Mutations in a minibinder against Ruminococcus barstar

The target is barstar (barnase inhibitor) from Ruminococcus. Its binding site combines loops, parts of helices and strands, and the end of the chain, and presents both acidic and aromatic side chains.

Target sequence: MKYFVHNNERVSTVYYEFFKGEWDWDKGDRYHNDGSIFLHDDIMYTCGLEEILKNVLPDYDDCGENLIYPEKWEEVCRLAEKKGGIVKEITDEAAIWVEDAFENCGCFTILGL

The binder has 90 residues and meets this site with its second and third helices.

Starting binder sequence: MSEIERRLREIIEELEEIVEELEEILESGDDSGFEEVAERLEEAKEALSEVRLLRLGFTEEDAELFERVVDLYFEARFLVHAIKAQIAAR

The two are predicted to dock like this:
């Protein structure tokens, strides 16, 4: 992957974790999972993805847990396609991982800083 | 010392104090001050989010300090949820 990294490829904690499924502290969920993909904060901000996420998710929290269902992700991808460039490349790169998360879990969660 | 560096160091100091207090709450089981410390953590989160918007101007040292801020915030979040689990188990 060009933009996303796997858990063993992270070099710091300054990444957004894309976590398959709904996040729930009470069921024992913890950060930095081997099934997650990670996007560095520099890329999240500069590529335009955070701006799109704020438009699609009114309660988006860059330090919280942001639950994403297929209809919201479809809108994110539509806006990324319209904007083009790096943000489109990023949503395209995530597509297989996201499809797997939707098929197996029904949703995914973006875990903030 | 730059203004960005000063803000980052202030957040680090506050988070270090918060982590110490949360560790004491978890270890002792005395959660009488927990709600107040959790509120301070929420304020630190806001400060983190604000300074993050300045990151295009970070020096290499600022970026290292910001990583320290994020590390401390993650540690504090884990402690908060460990304490909540301890309370819920009562």
């Amino acid at each position: 992957m060009k933009y996303f990294v796997h858990n063993n490829e992270r070099v710091s904690t300054v990444y957004y974790e894309f976590f398959k499924g709904e996040w729930d502290w009470d069921k024992g969920d913890r950060y930095h999972n081997d099934g997650s993909i990670f996007l560095h904060d520099d890329i999240m901000y500069t590529c335009g993805l955070e701006e799109i996420l704020k438009n699609v998710l009114p309660d988006y929290d860059d330090c919280g847990e942001n639950l994403i269902y297929p209809e919201k992700w479809e809108e994110v991808c539509r806006l990324a396609e319209k904007k083009g460039g790096i943000v489109k490349e990023i949503t395209d790169e995530a597509a297989i991982w996201v499809e797997d998360a939707f098929e197996n879990c029904g949703c995914f969660t973006i875990l903030g800083l | 010392m730059s203004e960005i560096e000063r803000r980052l160091r202030e957040i680090i100091e506050e988070l270090e104090e918060i982590v110490e207090e949360l560790e004491e709450i978890l270890e002792s089981g005395d959660d009488s001050g927990f709600e107040e410390v959790a509120e301070r953590l929420e304020e630190a989160k806001e400060a983190l989010s604000e300074v993050r918007l300045l990151r295009l101007g970070f020096t290499e040292e600022d970026a290292e300090l910001f990583e320290r801020v994020v590390d401390l915030y993650f540690e504090a979040r884990f402690l908060v949820h460990a304490i909540k689990a301890q309370i819920a188990a009562r």

Each round mutates the running best and is compared with it. All structures and outcomes are computational predictions, with no experimental testing behind them.

Round 1. H81F replaces a helix 3 histidine that rests against target Trp25 and hydrogen-bonds to it. The modelled interface deteriorates. Phenylalanine keeps the packing but cannot form the hydrogen bond, which probably accounts for the loss.

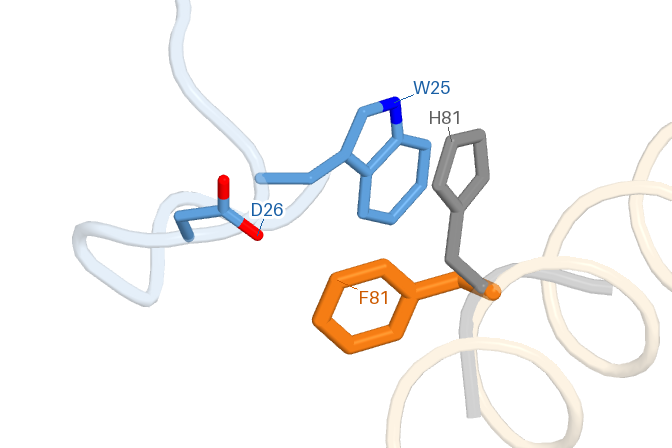
H81F beside target Trp25 and Asp26, with the old side chain gray, the new one orange and target residues blue. Only one of the repeated predictions is pictured each time, with dashes for its possible hydrogen bonds; a bond that most other predictions lack is treated as absent in the text.

Round 2. D71K reverses the charge of a helix 3 residue that touches and hydrogen-bonds to target Thr13. The modelled interface is essentially unchanged, and Asp71 stays. Lysine keeps only the packing, but a new bond from the backbone of binder Glu67 to the same threonine may compensate.

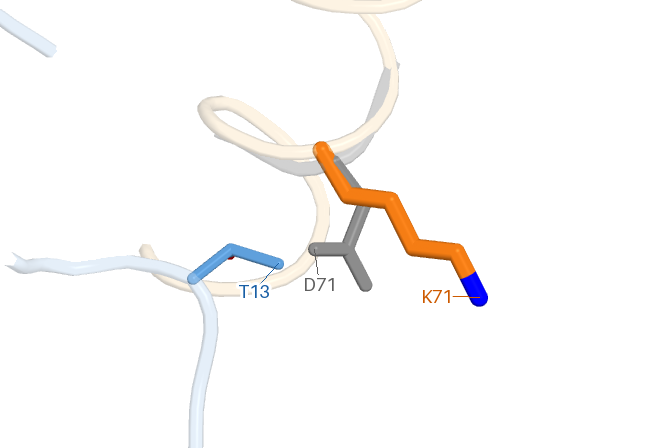
D71K beside target Thr13.

Round 3. Binder Leu48, in helix 2, only grazes target Cys63. With L48M, the modelled interface holds level, so leucine remains. Methionine reaches target Cys63 and Leu113, but this extra nonpolar contact seems to add little.

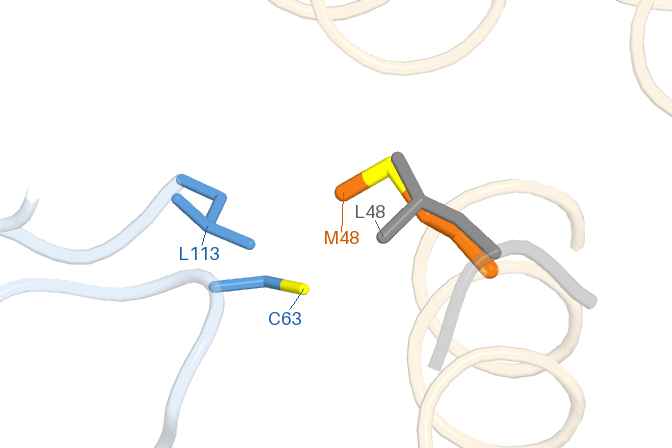
L48M with target Cys63 and Leu113.

Round 4. F74K replaces a helix 3 ring lying against target Tyr31 and His32. The modelled interface improves, and the variant becomes the running best. Lysine lies along target Tyr31 and Leu113 and hydrogen-bonds to the Thr13 backbone. A flexible chain with a donor at its tip probably suits this spot because it can both pack and reach a backbone carbonyl.

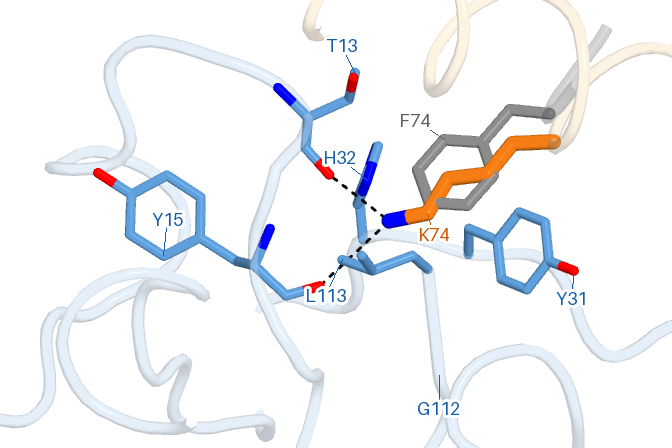
F74K among target Thr13, Tyr31, His32 and Leu113.

Round 5. V70E puts a carboxylate in helix 3, where valine contacts target Thr13, Val14 and Leu113. The modelled interface deteriorates. Glutamate keeps the last two contacts, while binder Asp71 and Lys74 lose their bonds to target Thr13, the lysine switching to the target's Gly112 backbone. A charge among nonpolar groups is probably costly and may divert its neighbours.

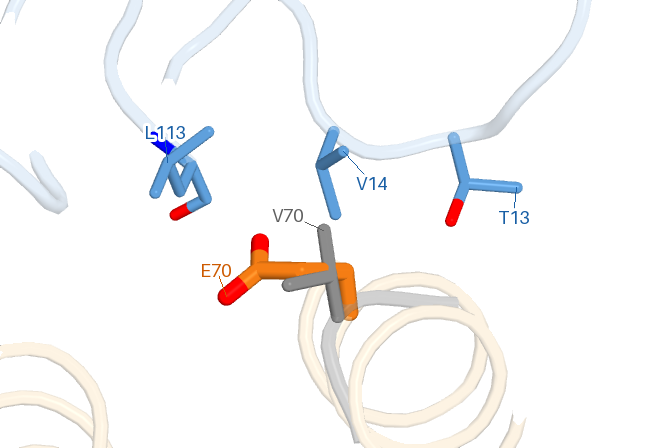
V70E facing target Thr13, Val14 and Leu113.

Round 6. L48Y enlarges the leucine that skims target Cys63, and the modelled interface deteriorates. Tyrosine contacts that cysteine and bonds to the target's Leu113 backbone. However, binder Arg52 gives up its salt bridge with target Glu50 to binder Arg55, and binder Leu53 loses a backbone bond to target Tyr45. This rearrangement may outweigh the gains.

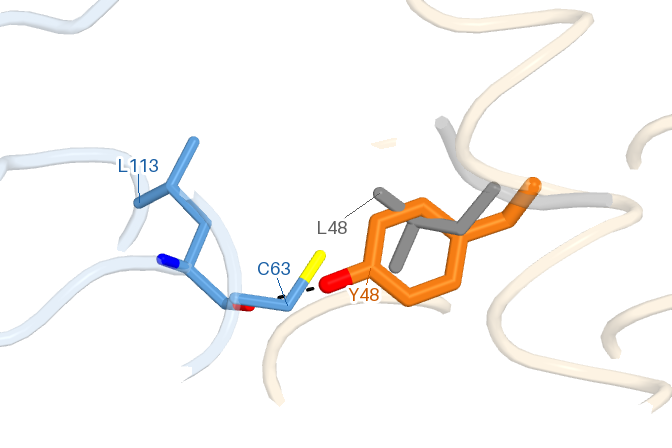
L48Y with target Cys63 and Leu113.

Round 7. Y73R exchanges a helix 3 tyrosine that leans on target Cys63 and Leu113. The modelled interface improves, and Arg73 is carried forward. Arginine hydrogen-bonds to the backbones of both residues, suggesting that this patch is better served by a donor that reaches the main chain than by ring packing.

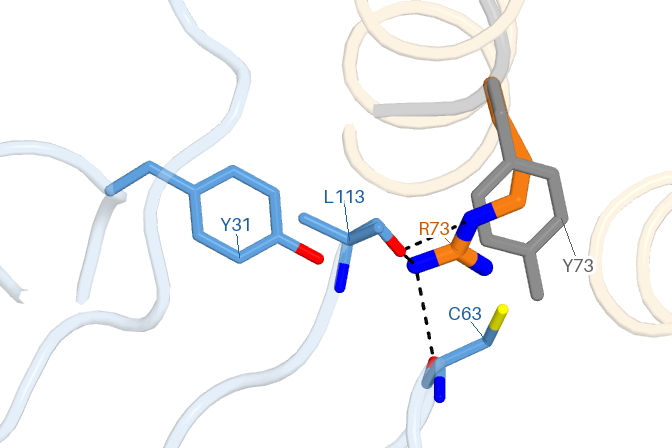
Y73R near target Tyr31, Cys63 and Leu113.

Round 8. V70Y introduces a large ring in place of the valine nestled against target Thr13, Val14 and Leu113. The modelled interface deteriorates sharply. Tyrosine touches only Leu113 of the three, and hydrogen bonds vanish from binder Ser49 to target Asp62 and from binder Lys74 to target Thr13. The ring is probably too bulky to let both helices settle.

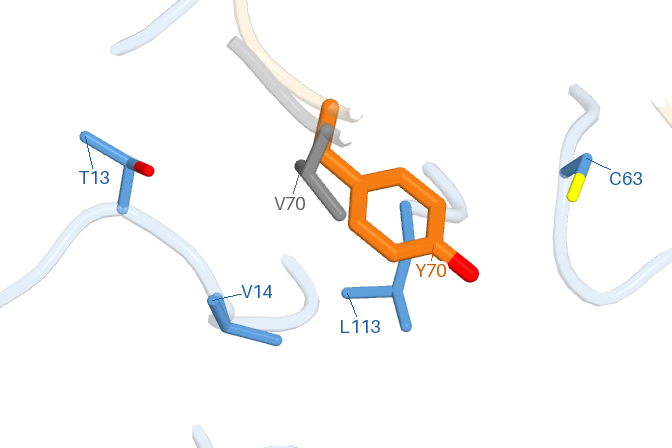
V70Y with target Thr13, Val14, Cys63 and Leu113.

Round 9. L53F and V70I are made together. Binder Leu53, in helix 2, bonds through its backbone to target Tyr45, while binder Val70 contacts target Thr13, Val14 and Leu113. The modelled interface deteriorates. Isoleucine preserves the valine's contacts, but phenylalanine hardly reaches Tyr45, and binder Ser49 loses its bond to target Asp62. Neither mutation can be blamed separately.

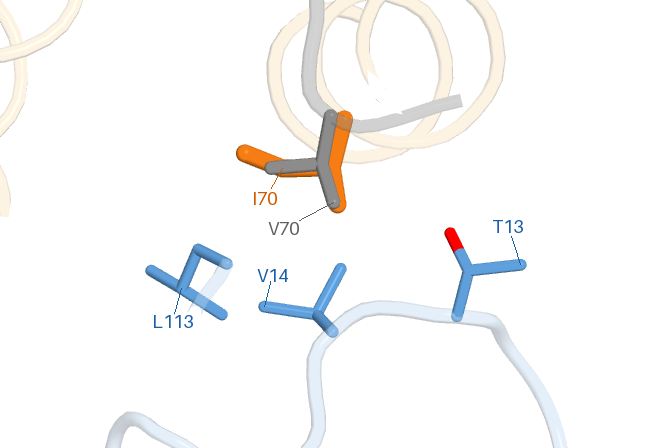
V70I facing target Thr13, Val14 and Leu113.

Round 10. R52E reverses a helix 2 charge that forms salt bridges with target Asp41, Glu50 and Asp62, alongside a hydrogen bond to Tyr16. A large deterioration of the modelled interface follows. Glutamate keeps the hydrogen bond but sits near all three carboxylates, so attraction most likely turns into repulsion.

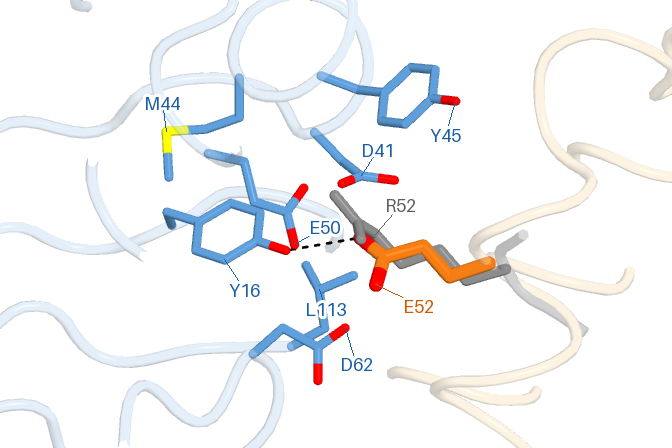
R52E among target Tyr16, Asp41, Glu50 and Asp62.

Round 11. R55W replaces a helix 2 arginine that pairs with target Asp41 and Asp42 and touches Tyr45. The modelled interface deteriorates. Tryptophan rests on target Tyr45 and Thr46, which apparently does not repay the lost salt bridges.

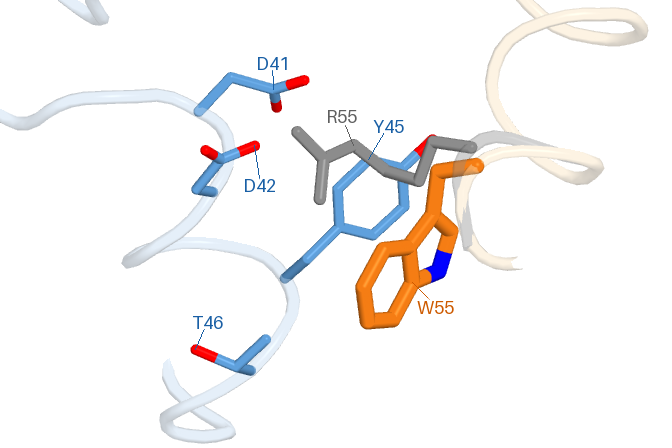
R55W with target Asp41, Asp42, Tyr45 and Thr46.

Round 12. R73N shortens the side chain bonded to the backbones of target Cys63 and Leu113. The modelled interface changes little, and Arg73 stays. Asparagine retains the Leu113 bond, suggesting that this bond matters more than positive charge.

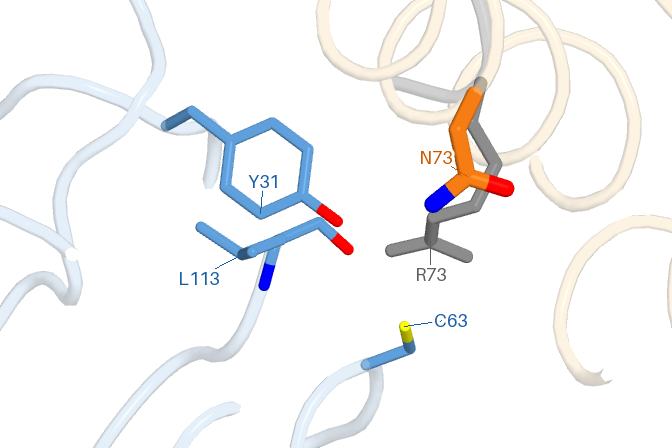
R73N near target Tyr31, Cys63 and Leu113.

Round 13. F78I alters a helix 3 phenylalanine that has no consistent target contact in the running best. The modelled interface improves, and Ile78 is adopted. Isoleucine settles against target Trp25 and Tyr31, whose rings probably accommodate a smaller, branched side chain more easily.

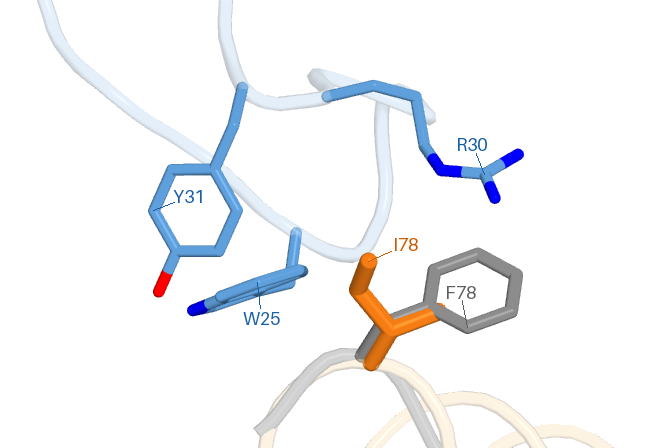
F78I beside target Trp25, Arg30 and Tyr31.

Round 14. R73K keeps the charge of the arginine bonded to the target backbone at Cys63 and Leu113. The modelled interface is much the same, so arginine remains. Lysine makes both bonds, which may explain the tie. Binder Lys45 loses its salt bridge with target Asp61 at no evident cost.

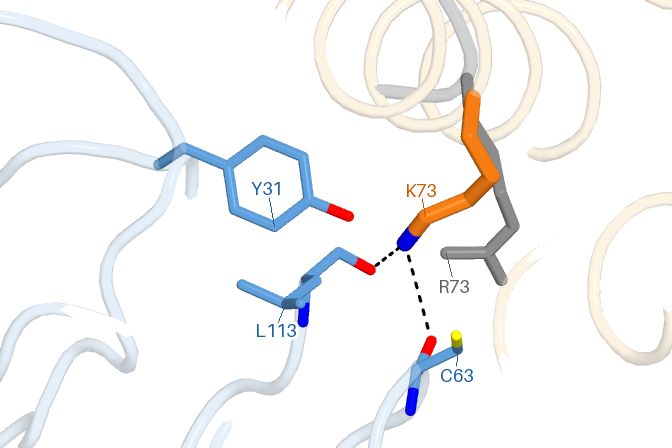
R73K near target Tyr31, Cys63 and Leu113.

Round 15. Binder Lys45, in helix 2, pairs with target Asp61 and touches Cys63. With K45W, the modelled interface deteriorates. Tryptophan contacts target Cys63 and Leu113 but offers no charge to this acidic loop. That is plausibly only part of the cause, since losing the bridge is tolerated in round 14.

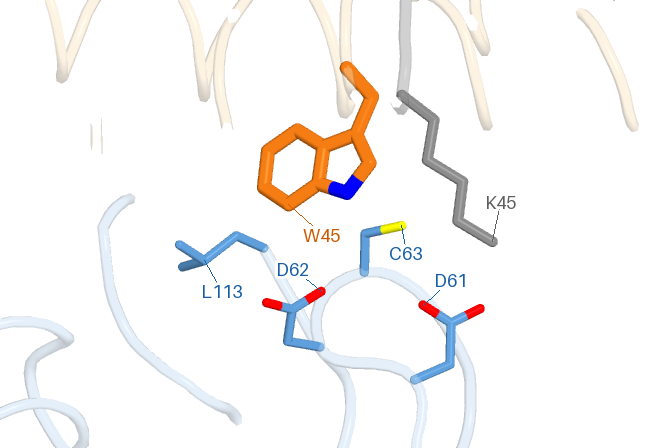
K45W with target Asp61, Asp62, Cys63 and Leu113.

Round 16. L48Q and K74R are combined. The leucine only brushes target Cys63 and Leu113, while the lysine bonds to the target's Thr13 backbone and lies along Tyr31 and Leu113. The modelled interface improves, and both mutations join the running best. Glutamine contacts target Cys63 and bonds to the Leu113 backbone. Arginine keeps the lysine's packing, and its several donors reach the backbones of target Thr13, Tyr15 and Gly112. Binder Glu67 also gains bonds to target Thr13, although binder Val70 loses some packing. The richer hydrogen bonding probably helps, but neither mutation is tested alone.

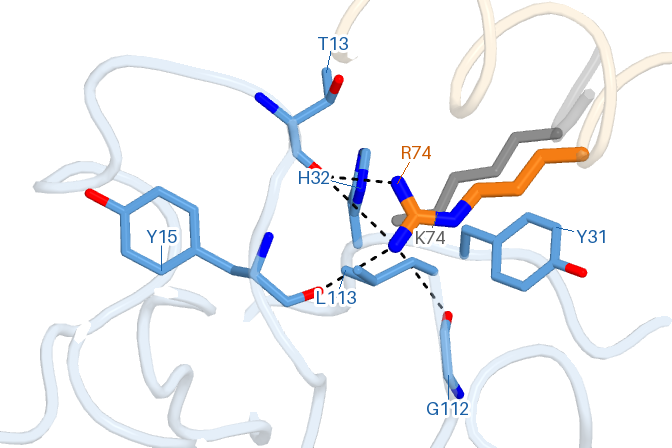
K74R among target Thr13, Tyr15, Tyr31, Gly112 and Leu113.

Round 17. I78Q places an amide where isoleucine meets target Trp25 and Tyr31. The modelled interface holds steady, and Ile78 stays. Glutamine keeps both contacts, touches target Arg30 and bonds to the Tyr31 backbone. These gains may be offset as the side chains of binder Glu67 and Asp71 lose their bonds to target Thr13.

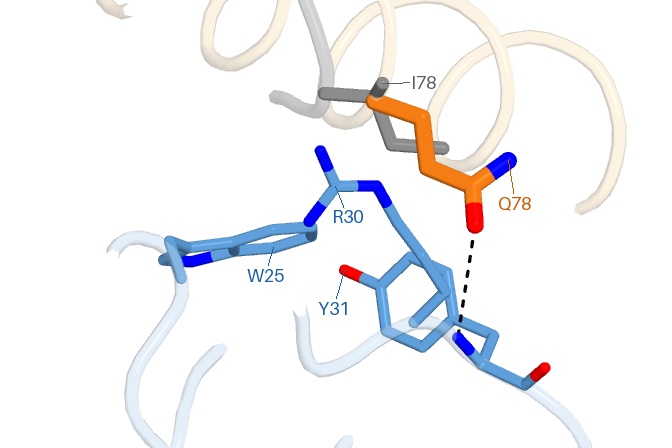
I78Q beside target Trp25, Arg30 and Tyr31.

Round 18. E67F and I78F put two rings on helix 3. The glutamate contacts target Ser12 and Val14 and bonds to Thr13, while the isoleucine contacts target Trp25 and Tyr31. The modelled interface deteriorates markedly. Binder Phe67 keeps the packing but bonds to the threonine only through its own backbone, and binder Phe78 trades target Tyr31 for Arg30. Undoing round 13 probably contributes, though each mutation's share is unknown.

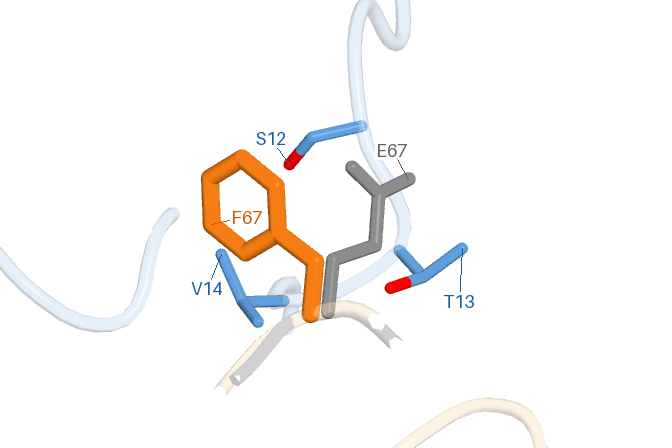
E67F with target Ser12, Thr13 and Val14.

Round 19. K45L substitutes a shorter, nonpolar residue for the lysine that engages target Asp61 and Cys63. The modelled interface deteriorates severely. Leucine makes no lasting target contact, and on the other helix binder Glu67 loses its bonds to target Thr13. Giving up both charge and packing may explain why leucine fares so poorly.

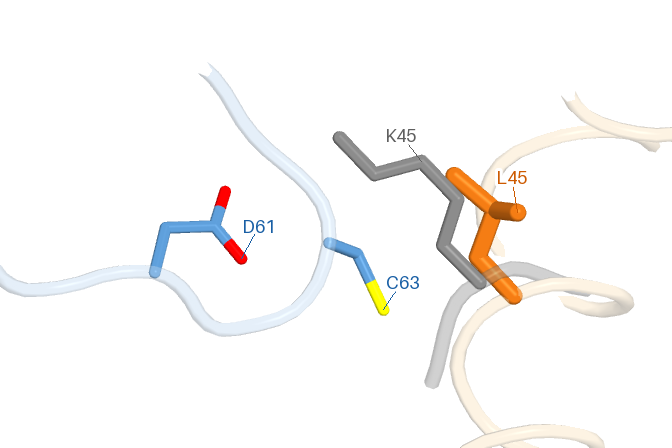
K45L beside target Asp61 and Cys63.

The best design overall is that of round 16, which carries L48Q, Y73R, F74R and F78I relative to the start. Its modelled interface is greatly improved and is predicted with confidence.

Final binder sequence: MSEIERRLREIIEELEEIVEELEEILESGDDSGFEEVAERLEEAKEAQSEVRLLRLGFTEEDAELFERVVDLRREARILVHAIKAQIAAR

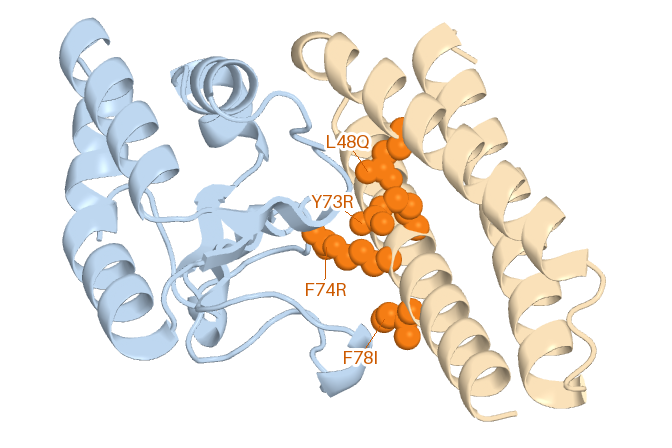
The final complex, with the target pale blue, the binder pale orange and side chains that differ from the start as orange spheres.

On binder helix 2, the predictions favor positive side chains facing the target's acids: Arg52 against target Asp41, Glu50 and Asp62, Arg55 against target Asp41, and Lys45 against target Asp61. Binder Ser49 and Gln48 add hydrogen bonds, although the glutamine's own value is unresolved.

On binder helix 3, they favor donors that reach the target backbone. Arginine, lysine and asparagine serve about equally at 73, while 74 suits a long, basic side chain. They also favor a compact valine at 70, isoleucine or glutamine at 78, and a hydrogen-bonding histidine at 81, with Glu67 retained beside target Thr13.

The predictions argue against a negative charge at 52 or 70, hydrophobic replacements at 45 or 55, and phenylalanine or tyrosine where tried at 48, 70, 73, 74, 78 and 81. Overall, they favor matched charges and backbone hydrogen bonds over added bulk.